Binder edits at a mixed nonpolar and acidic site on a molybdenum-pterin-binding protein

This site on a bacterial molybdenum-pterin-binding protein posed a mixed chemical problem. Nonpolar side chains lay beside acidic loops, serines and exposed backbone, so a binder had to cover greasy surface without stranding polar groups. All structures and changes in binding described here were computed, and none was checked by measurement.

Target sequence: MIEAKISFINSHEGINLIEFTNEIQKFYMLSLELDENIKIHQKVNLSFKSTECLIHKERLNTSFINEFYVKIEAIFQGKIITIVRVKNEFCIFEAQISTKAFNNLNLTTNECIYVYINPSSLFIKEYLC

Starting binder, a 91-residue helical miniprotein: HQRQQMERNFRQFRQQLQQQLRQVRRRVRRGEPEERVFRRFLRFAEREHRRLPNDRRVLAYLQMAKQEIVNRYGDEAERVLGQRFAQMAQQ

Co-folded model of the target and the binder:
């Protein structure tokens, strides 16, 4: 989970692009519904599924505009599924990928990589005071 | 004239979708069984998809709503909604 606060809301025809900041970077979430708690300065915990992670060794210009520069802390390689645990100064999370993709990427522990999350995959886990 | 009717129908659909999303949250918060809540949303989605088949935006908005519900409520929402939404997208 990532602590952040709402910094901007862009709305058109019932679709909202919500911008968050944690004073290090920005995050973007697509939403159809504005909860009564969604307002500028509202603190939240953001989350996403481990299966929604796009991993690449180099920086990408992609439609998955939530970018995380992270260090691989641990690799749990299975026969078909590999779990990659990553961290940086504000987050720790796991990415679940196929072992075929893991092998193709040549990922190693302690390596710094990029993880991308689609705005449609990012969600507010909880509202904070 | 037909475009004006199409836009009115889409606006009505958006308003109904907003109400349905609020109802999902309220009912789950009040403790209704999640499977029943998600099935109720599914029936609404299937009805609107059949009612407005020529407006491609309707399916797009319904898919976004499904993803929001799945993000919030996890595996049970995916179990109830996932395959049925995939079937709608193929029609």
């Amino acid at each position: 989970m990532i602590e952040a606060k709402i910094s901007f809301i862009n709305s058109h025809e019932g679709i909202n692009l919500i911008e968050f900041t944690n004073e290090i970077q920005k995050f973007y979430m697509l939403s159809l519904e504005l909860d009564e708690n969604i307002k500028i300065h509202q603190k939240v915990n953001l989350s996403f599924k481990s299966t929604e992670c796009l991993i690449h060794k180099e920086r990408l210009n992609t439609s998955f505009i939530n970018e995380f520069y992270v260090k691989i802390e641990a690799i749990f390689q299975g026969k078909i599924i590999t779990i990659v645990r990553v961290k940086n100064e504000f987050c720790i999370f796991e990415a679940q990928i196929s072992t075929k993709a893991f092998n193709n990427l040549n990922l190693t522990t302690n390596e710094c990589i990029y993880v991308y999350i689609n705005p449609s995959s990012l969600f507010i886990k909880e509202y904070l005071c | 004239h037909q475009r004006q009717q199409m836009e009115r129908n889409f606006r009505q659909f958006r308003q109904q979708l907003q109400q349905q999303l609020r109802q999902v949250r309220r009912r789950v918060r009040r403790g209704e069984p999640e499977e029943r809540v998600f099935r109720r949303f599914l029936r609404f989605a299937e009805r609107e998809h059949r009612r407005l088949p020529n407006d491609r935006r309707v399916l797009a908005y319904l898919q976004m709503a499904k993803q929001e519900i799945v993000n919030r409520y996890g595996d049970e929402a995916e179990r109830v909604l996932g395959q049925r939404f995939a079937q709608m997208a193929q029609q």

The binder's first helix ran along the target's loops at Glu13 and Leu32 to Asp35. Its third helix faced the target's Ile15, Ser31, Leu32, Ser120 and Phe123. Each mutant of the binder was compared with the template, the best design up to that point.

The first mutant had leucine in place of Tyr61 and threonine in place of Glu68. Tyr61 had hydrogen-bonded to the backbone of target Glu13 and rested on Ile15 and Leu32, while Glu68 had lain against Ser31 and Leu32 and bonded to the Leu32 backbone. The pair was predicted to destabilize the complex severely and was dropped. No reliable binding mode emerged, perhaps because both anchors had been shortened.

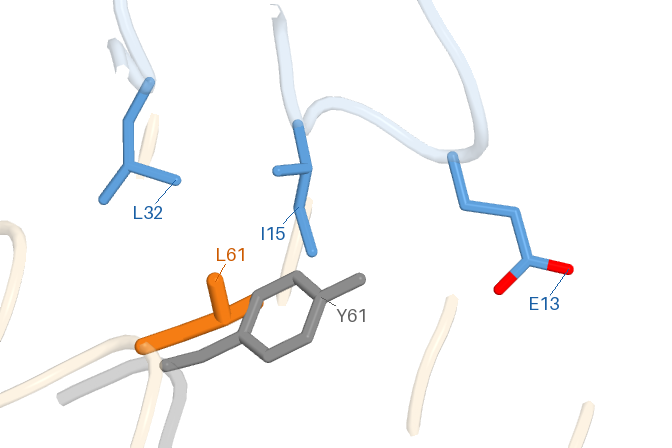
Leucine in place of Tyr61 near target Glu13, Ile15 and Leu32, with the old side chain gray, the new one orange and the target blue. Dashes in these pictures mark polar contacts in a single prediction; the text goes by what most predictions agree on, which may be fewer bonds.

Next came valine in place of Arg72, which grazed target Ile124, and glutamine in place of Glu78, which had no lasting contact. The edits were predicted to be tolerated, with no real gain, so the template stayed. Val72 brushed target Phe123, Gln78 remained unengaged, and binder Gln18 lost its bond to the target's Leu32 backbone. Both edited positions appeared peripheral.

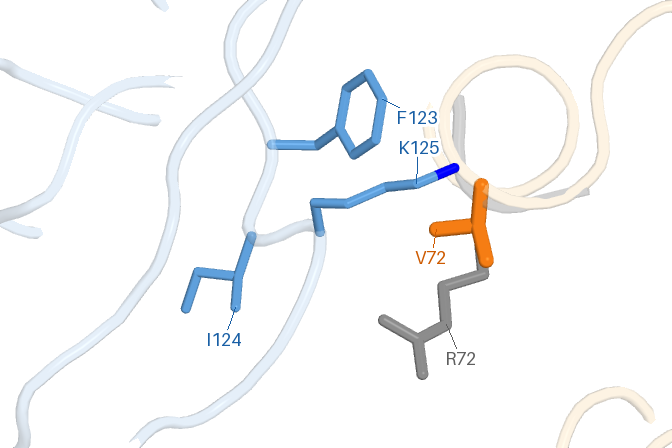
Valine in place of Arg72 beside target Phe123, Ile124 and Lys125.

Methionine in place of Gln18, the residue bonded to the target's Leu32 backbone, was combined with arginine in place of Tyr61, the partner of Glu13, Ile15 and Leu32. Affinity was expected to stay about level, and neither edit was kept. Met18 only skimmed Leu32, but Arg61 preserved the Glu13 backbone bond and the Ile15 contact. A long hydrogen-bond donor could apparently stand in for tyrosine.

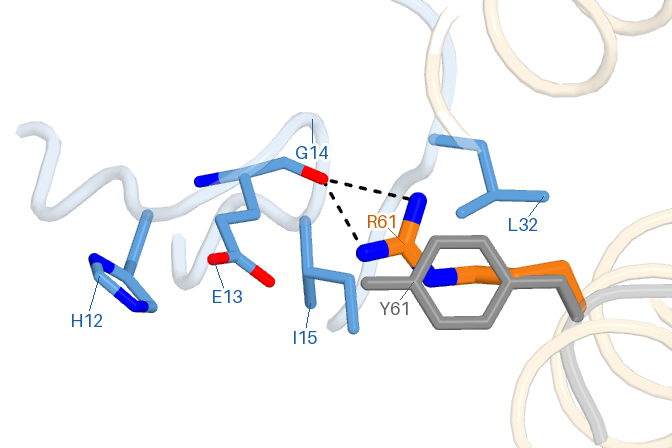
Arginine in place of Tyr61 among target Glu13, Ile15 and Leu32.

Another mutant carried histidine in place of Gln67 and aspartate in place of Arg72, residues that lightly touched target Ser120 and Ile124, respectively. It underperformed in silico and was set aside. Its placement on the target was uncertain, which such faint original contacts did not explain.

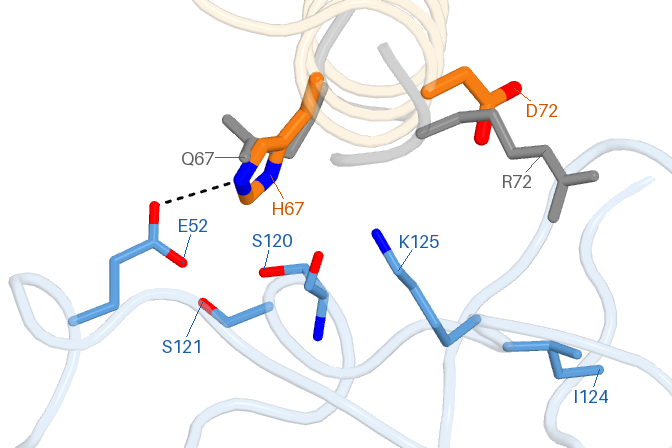
Histidine in place of Gln67 and aspartate in place of Arg72, near target Glu52, Ser120 and Ile124.

Phenylalanine in place of Met64 altered a side chain that lay on target Ile15 and Leu32. This single edit was computed to be unfavorable and was not retained. No dependable pose was found, suggesting that a rigid ring fitted these surroundings less readily than flexible methionine.

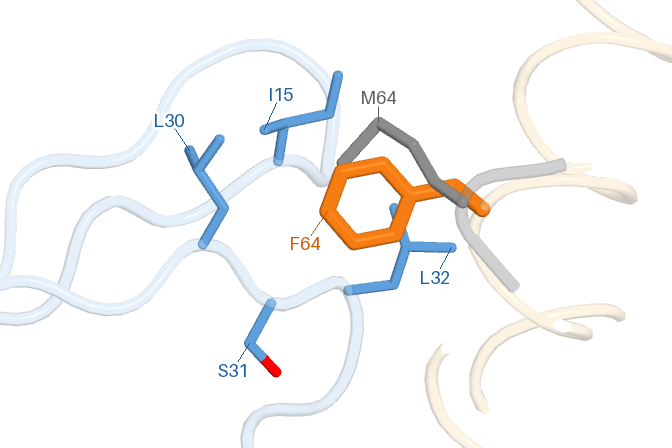
Phenylalanine in place of Met64 facing target Ile15, Leu30 and Leu32.

One mutant combined lysine in place of Gln18, isoleucine in place of Leu21, leucine in place of Glu68 and glutamate in place of Asn71. Gln18 and Glu68 had bonded to the target's Leu32 backbone, Leu21 had covered Leu32 and Glu33, and Asn71 had bonded to the Ser120 backbone and touched Phe123. The set was predicted to be highly damaging and was discarded. The binder had no settled position, and no single edit could be blamed, although glutamate could not have donated a hydrogen bond as asparagine can.

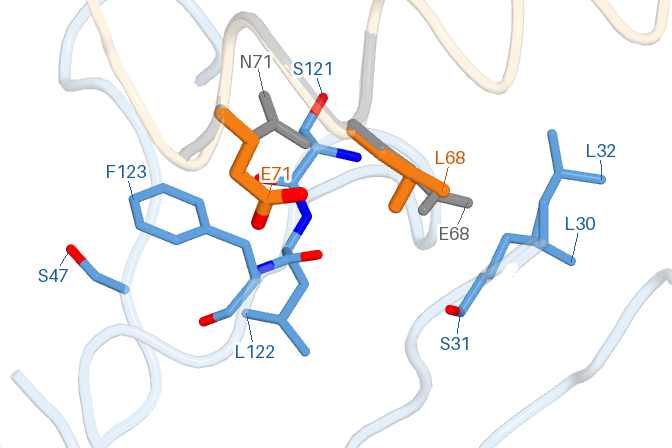
Glutamate in place of Asn71 and leucine in place of Glu68, overlaid on the template's pose near target Leu32, Ser121 and Phe123.

The following mutant had asparagine in place of Arg22, valine in place of Tyr61, asparagine in place of Glu68 and serine in place of Asn71. Arg22 had only grazed target Glu33, whereas the others had bonded to the backbone at Glu13, Leu32 and Ser120. A large reduction in affinity was expected, and the template stood. No convincing complex formed in the model, possibly because the shorter side chains fell short of their partners.

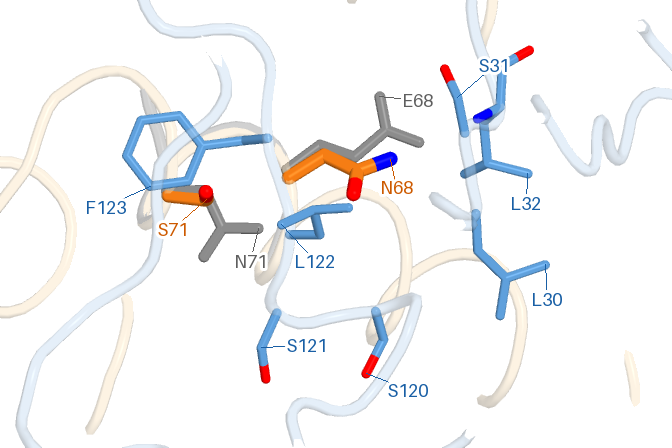
Asparagine in place of Glu68 and serine in place of Asn71, overlaid on the template's pose near target Leu32, Ser120 and Phe123.

Phenylalanine in place of Gln18, valine in place of Tyr61, isoleucine in place of Glu68 and aspartate in place of Glu78 were then tried together. The first three originals had bonded to target backbone at Leu32 or Glu13, and Glu78 had no regular partner. This mutant underperformed badly in silico and went no further. Its pose was unresolved. It had given up three polar contacts and gained two beta-branched residues, which tend to suit helices poorly.

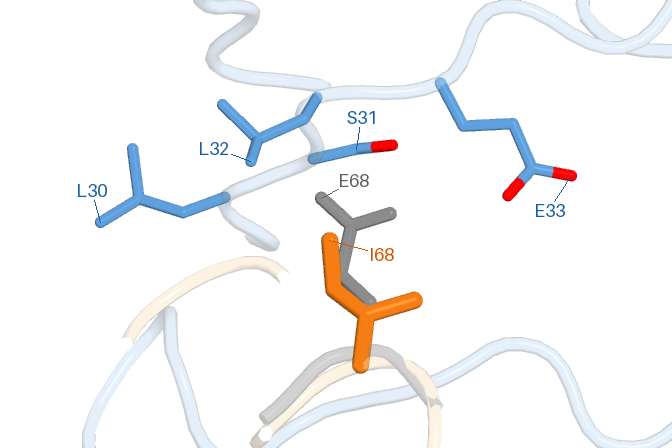
Isoleucine in place of Glu68 beside target Leu30, Ser31 and Leu32.

Leucine in place of Glu68 was next made alone, removing the carboxylate that lay against target Ser31 and Leu32 and bonded to the Leu32 backbone. The edit was predicted to stabilize the complex greatly, and the mutant became the template. Leu68 nestled against target Leu32 and Ser120, while binder Asn71 left Phe123 and gained hydrogen bonds to Ser120 and Ser121. Binder Gln18 shifted to the target's Glu33 and Leu34, and Tyr61 released Leu32. Covering this largely nonpolar spot with leucine probably cost less than stripping water from a charge. The earlier four-edit mutant containing Leu68 had evidently masked this benefit.

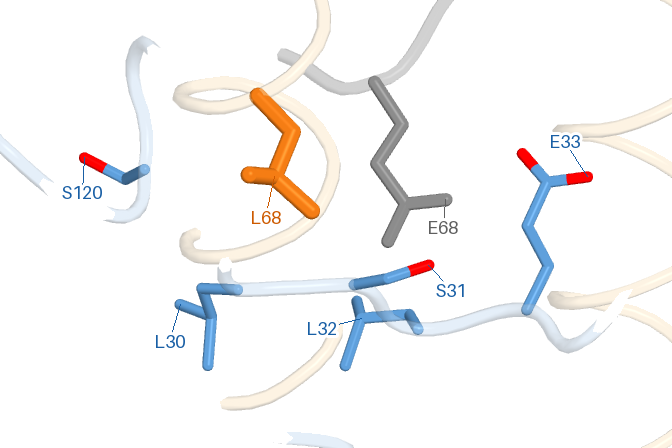
Leucine in place of Glu68 with target Ser31, Leu32 and Ser120.

On this template, tyrosine in place of Leu21 accompanied isoleucine in place of Leu68. Both leucines had touched target Leu32, and Leu68 also met Ser120. The combination was computed to be strongly unfavorable and was rejected. No trustworthy arrangement was found. The bulky ring, the altered branching or both may have spoiled the fit around Leu32.

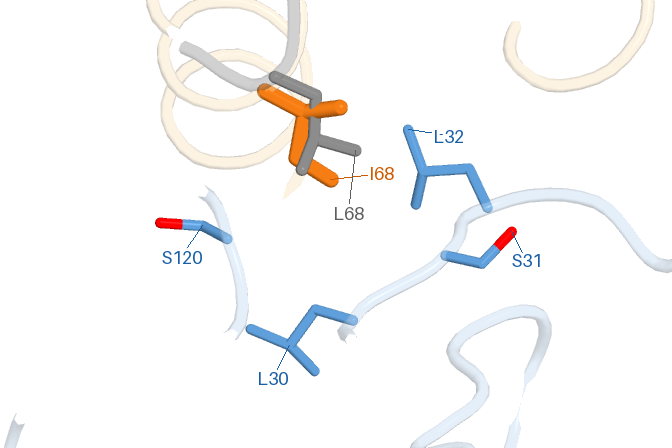
Isoleucine in place of Leu68 near target Leu30, Leu32 and Ser120.

A further mutant had glutamine in place of Arg3, arginine in place of Gln18, glutamate in place of Gln63 and glutamine in place of Leu68. Arg3 and Gln63 had no persistent contacts, Gln18 had touched target Glu33 and bonded to the Leu34 backbone, and Leu68 had met Leu32 and Ser120. These edits were expected to reduce affinity sharply and were not kept. Arg18 disengaged, and Gln68 bonded to the Leu32 backbone as glutamate once had. Binder Asn71 returned toward Phe123, losing some of its hold on Ser120, and binder Arg25 lost its salt bridge to Asp35. A polar residue at 68 seemed to restore the earlier seating.

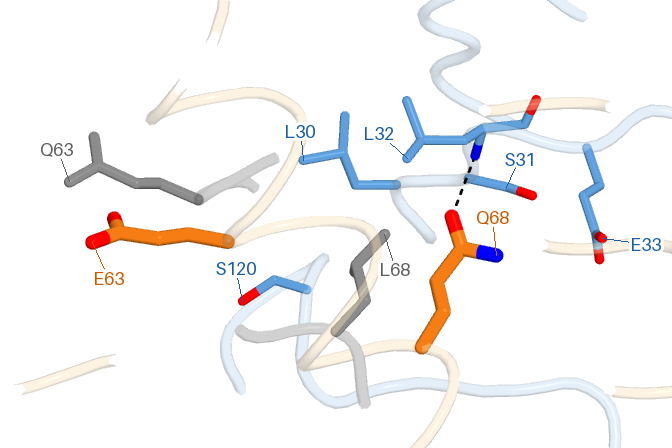
Glutamine in place of Leu68 and glutamate in place of Gln63, with target Ser31, Leu32 and Ser120.

Glutamine in place of Leu68, at the same contact with Leu32 and Ser120, was also tried with glutamine in place of Arg14, alanine in place of Gln18 and arginine in place of Tyr73. Arg14 had lain on target Glu13 and bonded to its backbone, Gln18 had engaged Glu33 and Leu34, and Tyr73 had grazed Lys49. Severe destabilization was predicted, leaving the template unchanged. The pose was indeterminate, plausibly because the Glu13 anchor and the leucine contact were disturbed together.

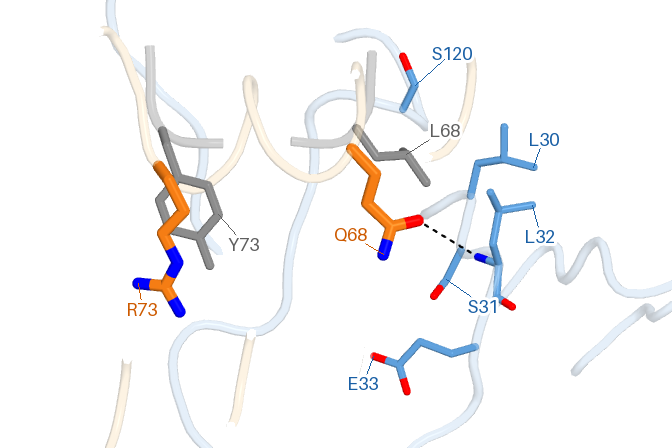
Glutamine in place of Leu68 and arginine in place of Tyr73, with target Leu30, Leu32 and Ser120.

Histidine in place of Arg22, which skimmed target Glu33 to Asp35, was paired with alanine in place of Met64, which rested on Ile15. The pair was predicted to be very damaging and was abandoned. The binder was not placed reliably. Alanine may have left nonpolar surface uncovered, and histidine offered less positive charge to the acidic loop.

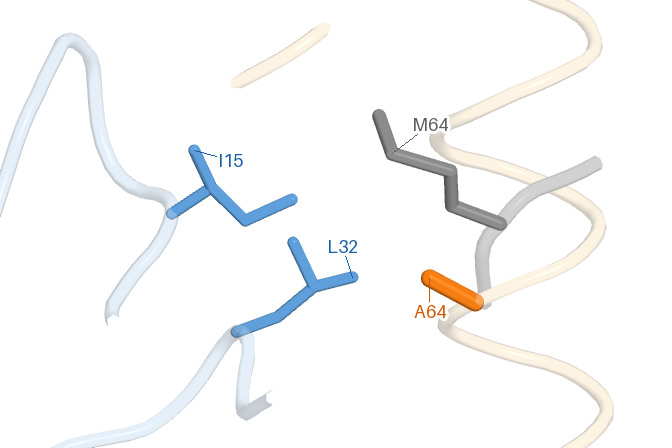
Alanine in place of Met64 opposite target Ile15 and Leu32.

Alanine in place of Gln18 and phenylalanine in place of Met64 removed the bond to the target's Leu34 backbone and changed the side chain on Ile15. This mutant outperformed the template in silico and replaced it. Ala18 still touched target Glu33, Phe64 settled on Leu30 and Leu32, and binder Arg22 gained a salt bridge to Glu33. Phenylalanine had been unfavorable in the starting binder, so its fit probably depended on Leu68, Ala18 or both.

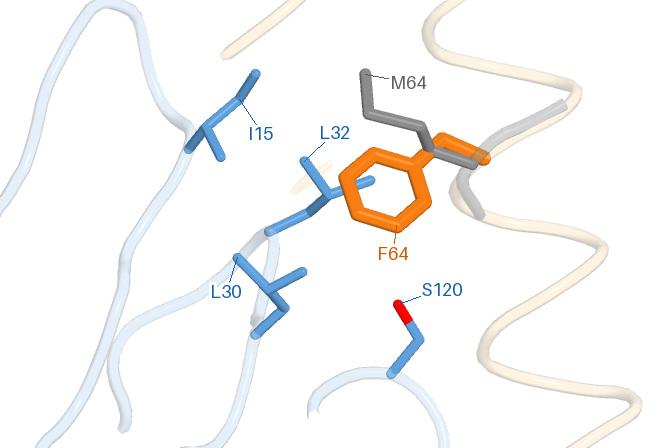
Phenylalanine in place of Met64 among target Ile15, Leu30 and Leu32.

Then came arginine in place of Met6, methionine in place of Leu21, arginine in place of Pro53 and phenylalanine in place of Leu59. Only Leu21 had touched the target consistently, at Leu32. The set was predicted to be advantageous, and all four edits entered the template. Met21 lay against target Glu33, while the other three stayed off the interface. The contacts did not reveal the source of the gain, which might have lain within the binder itself.

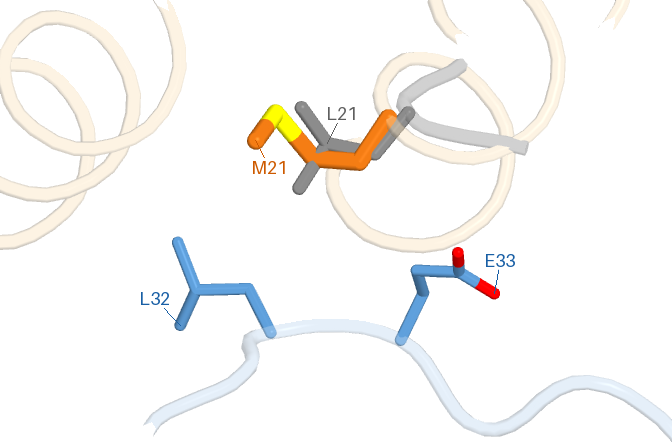
Methionine in place of Leu21 beside target Leu32 and Glu33.

Histidine in place of Met21 and lysine in place of Arg22 changed two residues that rested on target Glu33. The result was computed to be highly unfavorable, and the template was retained. His21 hydrogen-bonded to Glu33 and Lys22 formed a salt bridge with Asp35, but binder Ala18 lost Glu33 and Leu68 lost its contact with Ser31. The new polar links apparently did not compensate for the altered packing.

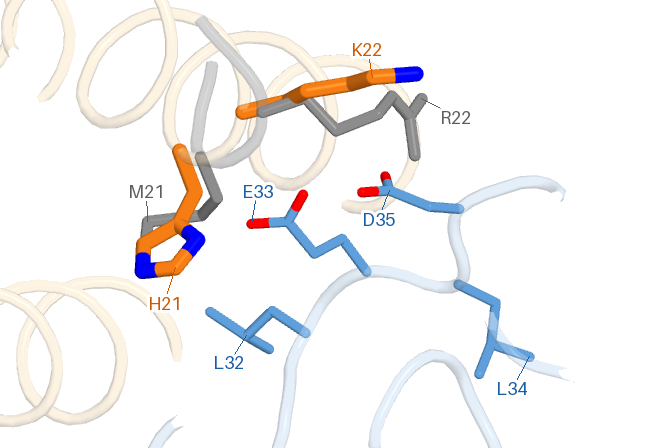
Lysine in place of Arg22 and histidine in place of Met21, along target Leu32 to Asp35.

Glutamate in place of Leu68 restored the original residue where leucine now met target Ser31, Leu32 and Ser120. It was predicted to destabilize the complex markedly and was not adopted. No well-defined pose remained, supporting the inference that a charge was costly here.

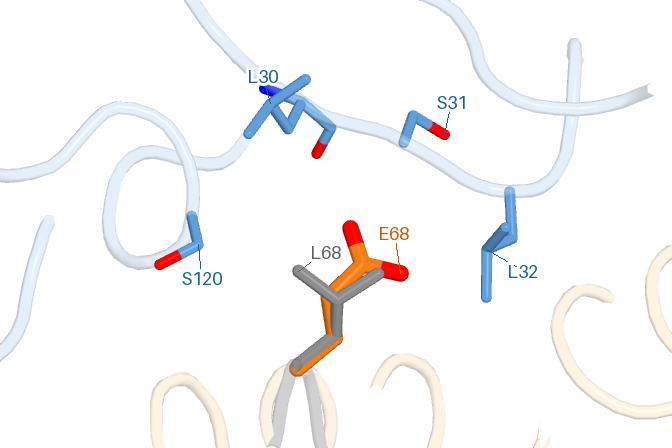
Glutamate in place of Leu68, overlaid on the template's pose near target Ser31, Leu32 and Ser120.

The best design overall carried Arg6, Ala18, Met21, Arg53, Phe59, Phe64 and Leu68. It far outperformed the starting binder in silico, and its modelled interface was well defined.

Final binder: HQRQQRERNFRQFRQQLAQQMRQVRRRVRRGEPEERVFRRFLRFAEREHRRLRNDRRVFAYLQFAKQLIVNRYGDEAERVLGQRFAQMAQQ

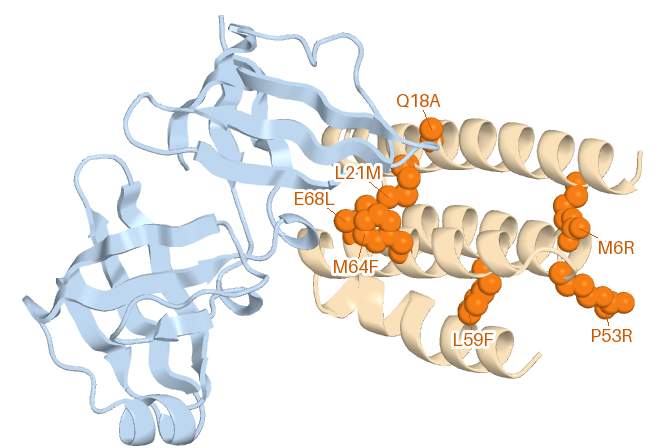
The final complex, with the target pale blue, the binder pale orange and side chains that differ from the start as orange spheres.

The predictions favored a nonpolar center bordered by hydrogen-bond donors and positive charge. The clearest preference was for leucine at binder position 68, against target Ser31, Leu32 and Ser120. Phenylalanine at 64 covered target Leu30 and Leu32, but was favorable only in company with Leu68 and Ala18. Around this center, the favored binder kept Arg14 and a long donor at 61, tyrosine or possibly arginine, for the target's Glu13 backbone, and Asn71 for Ser120 and Ser121. Its Ala18, Met21 and Arg22 lay against target Glu33, and its Arg25 paired with Glu33 and Asp35.

The predictions argued most directly against glutamate at 68. With less certainty, since the edits came in groups, they also disfavored other polar or beta-branched residues at 68, aliphatic residues at 61, alanine at 64, replacement of Asn71, and polar contacts at 21 and 22 gained at the expense of packing.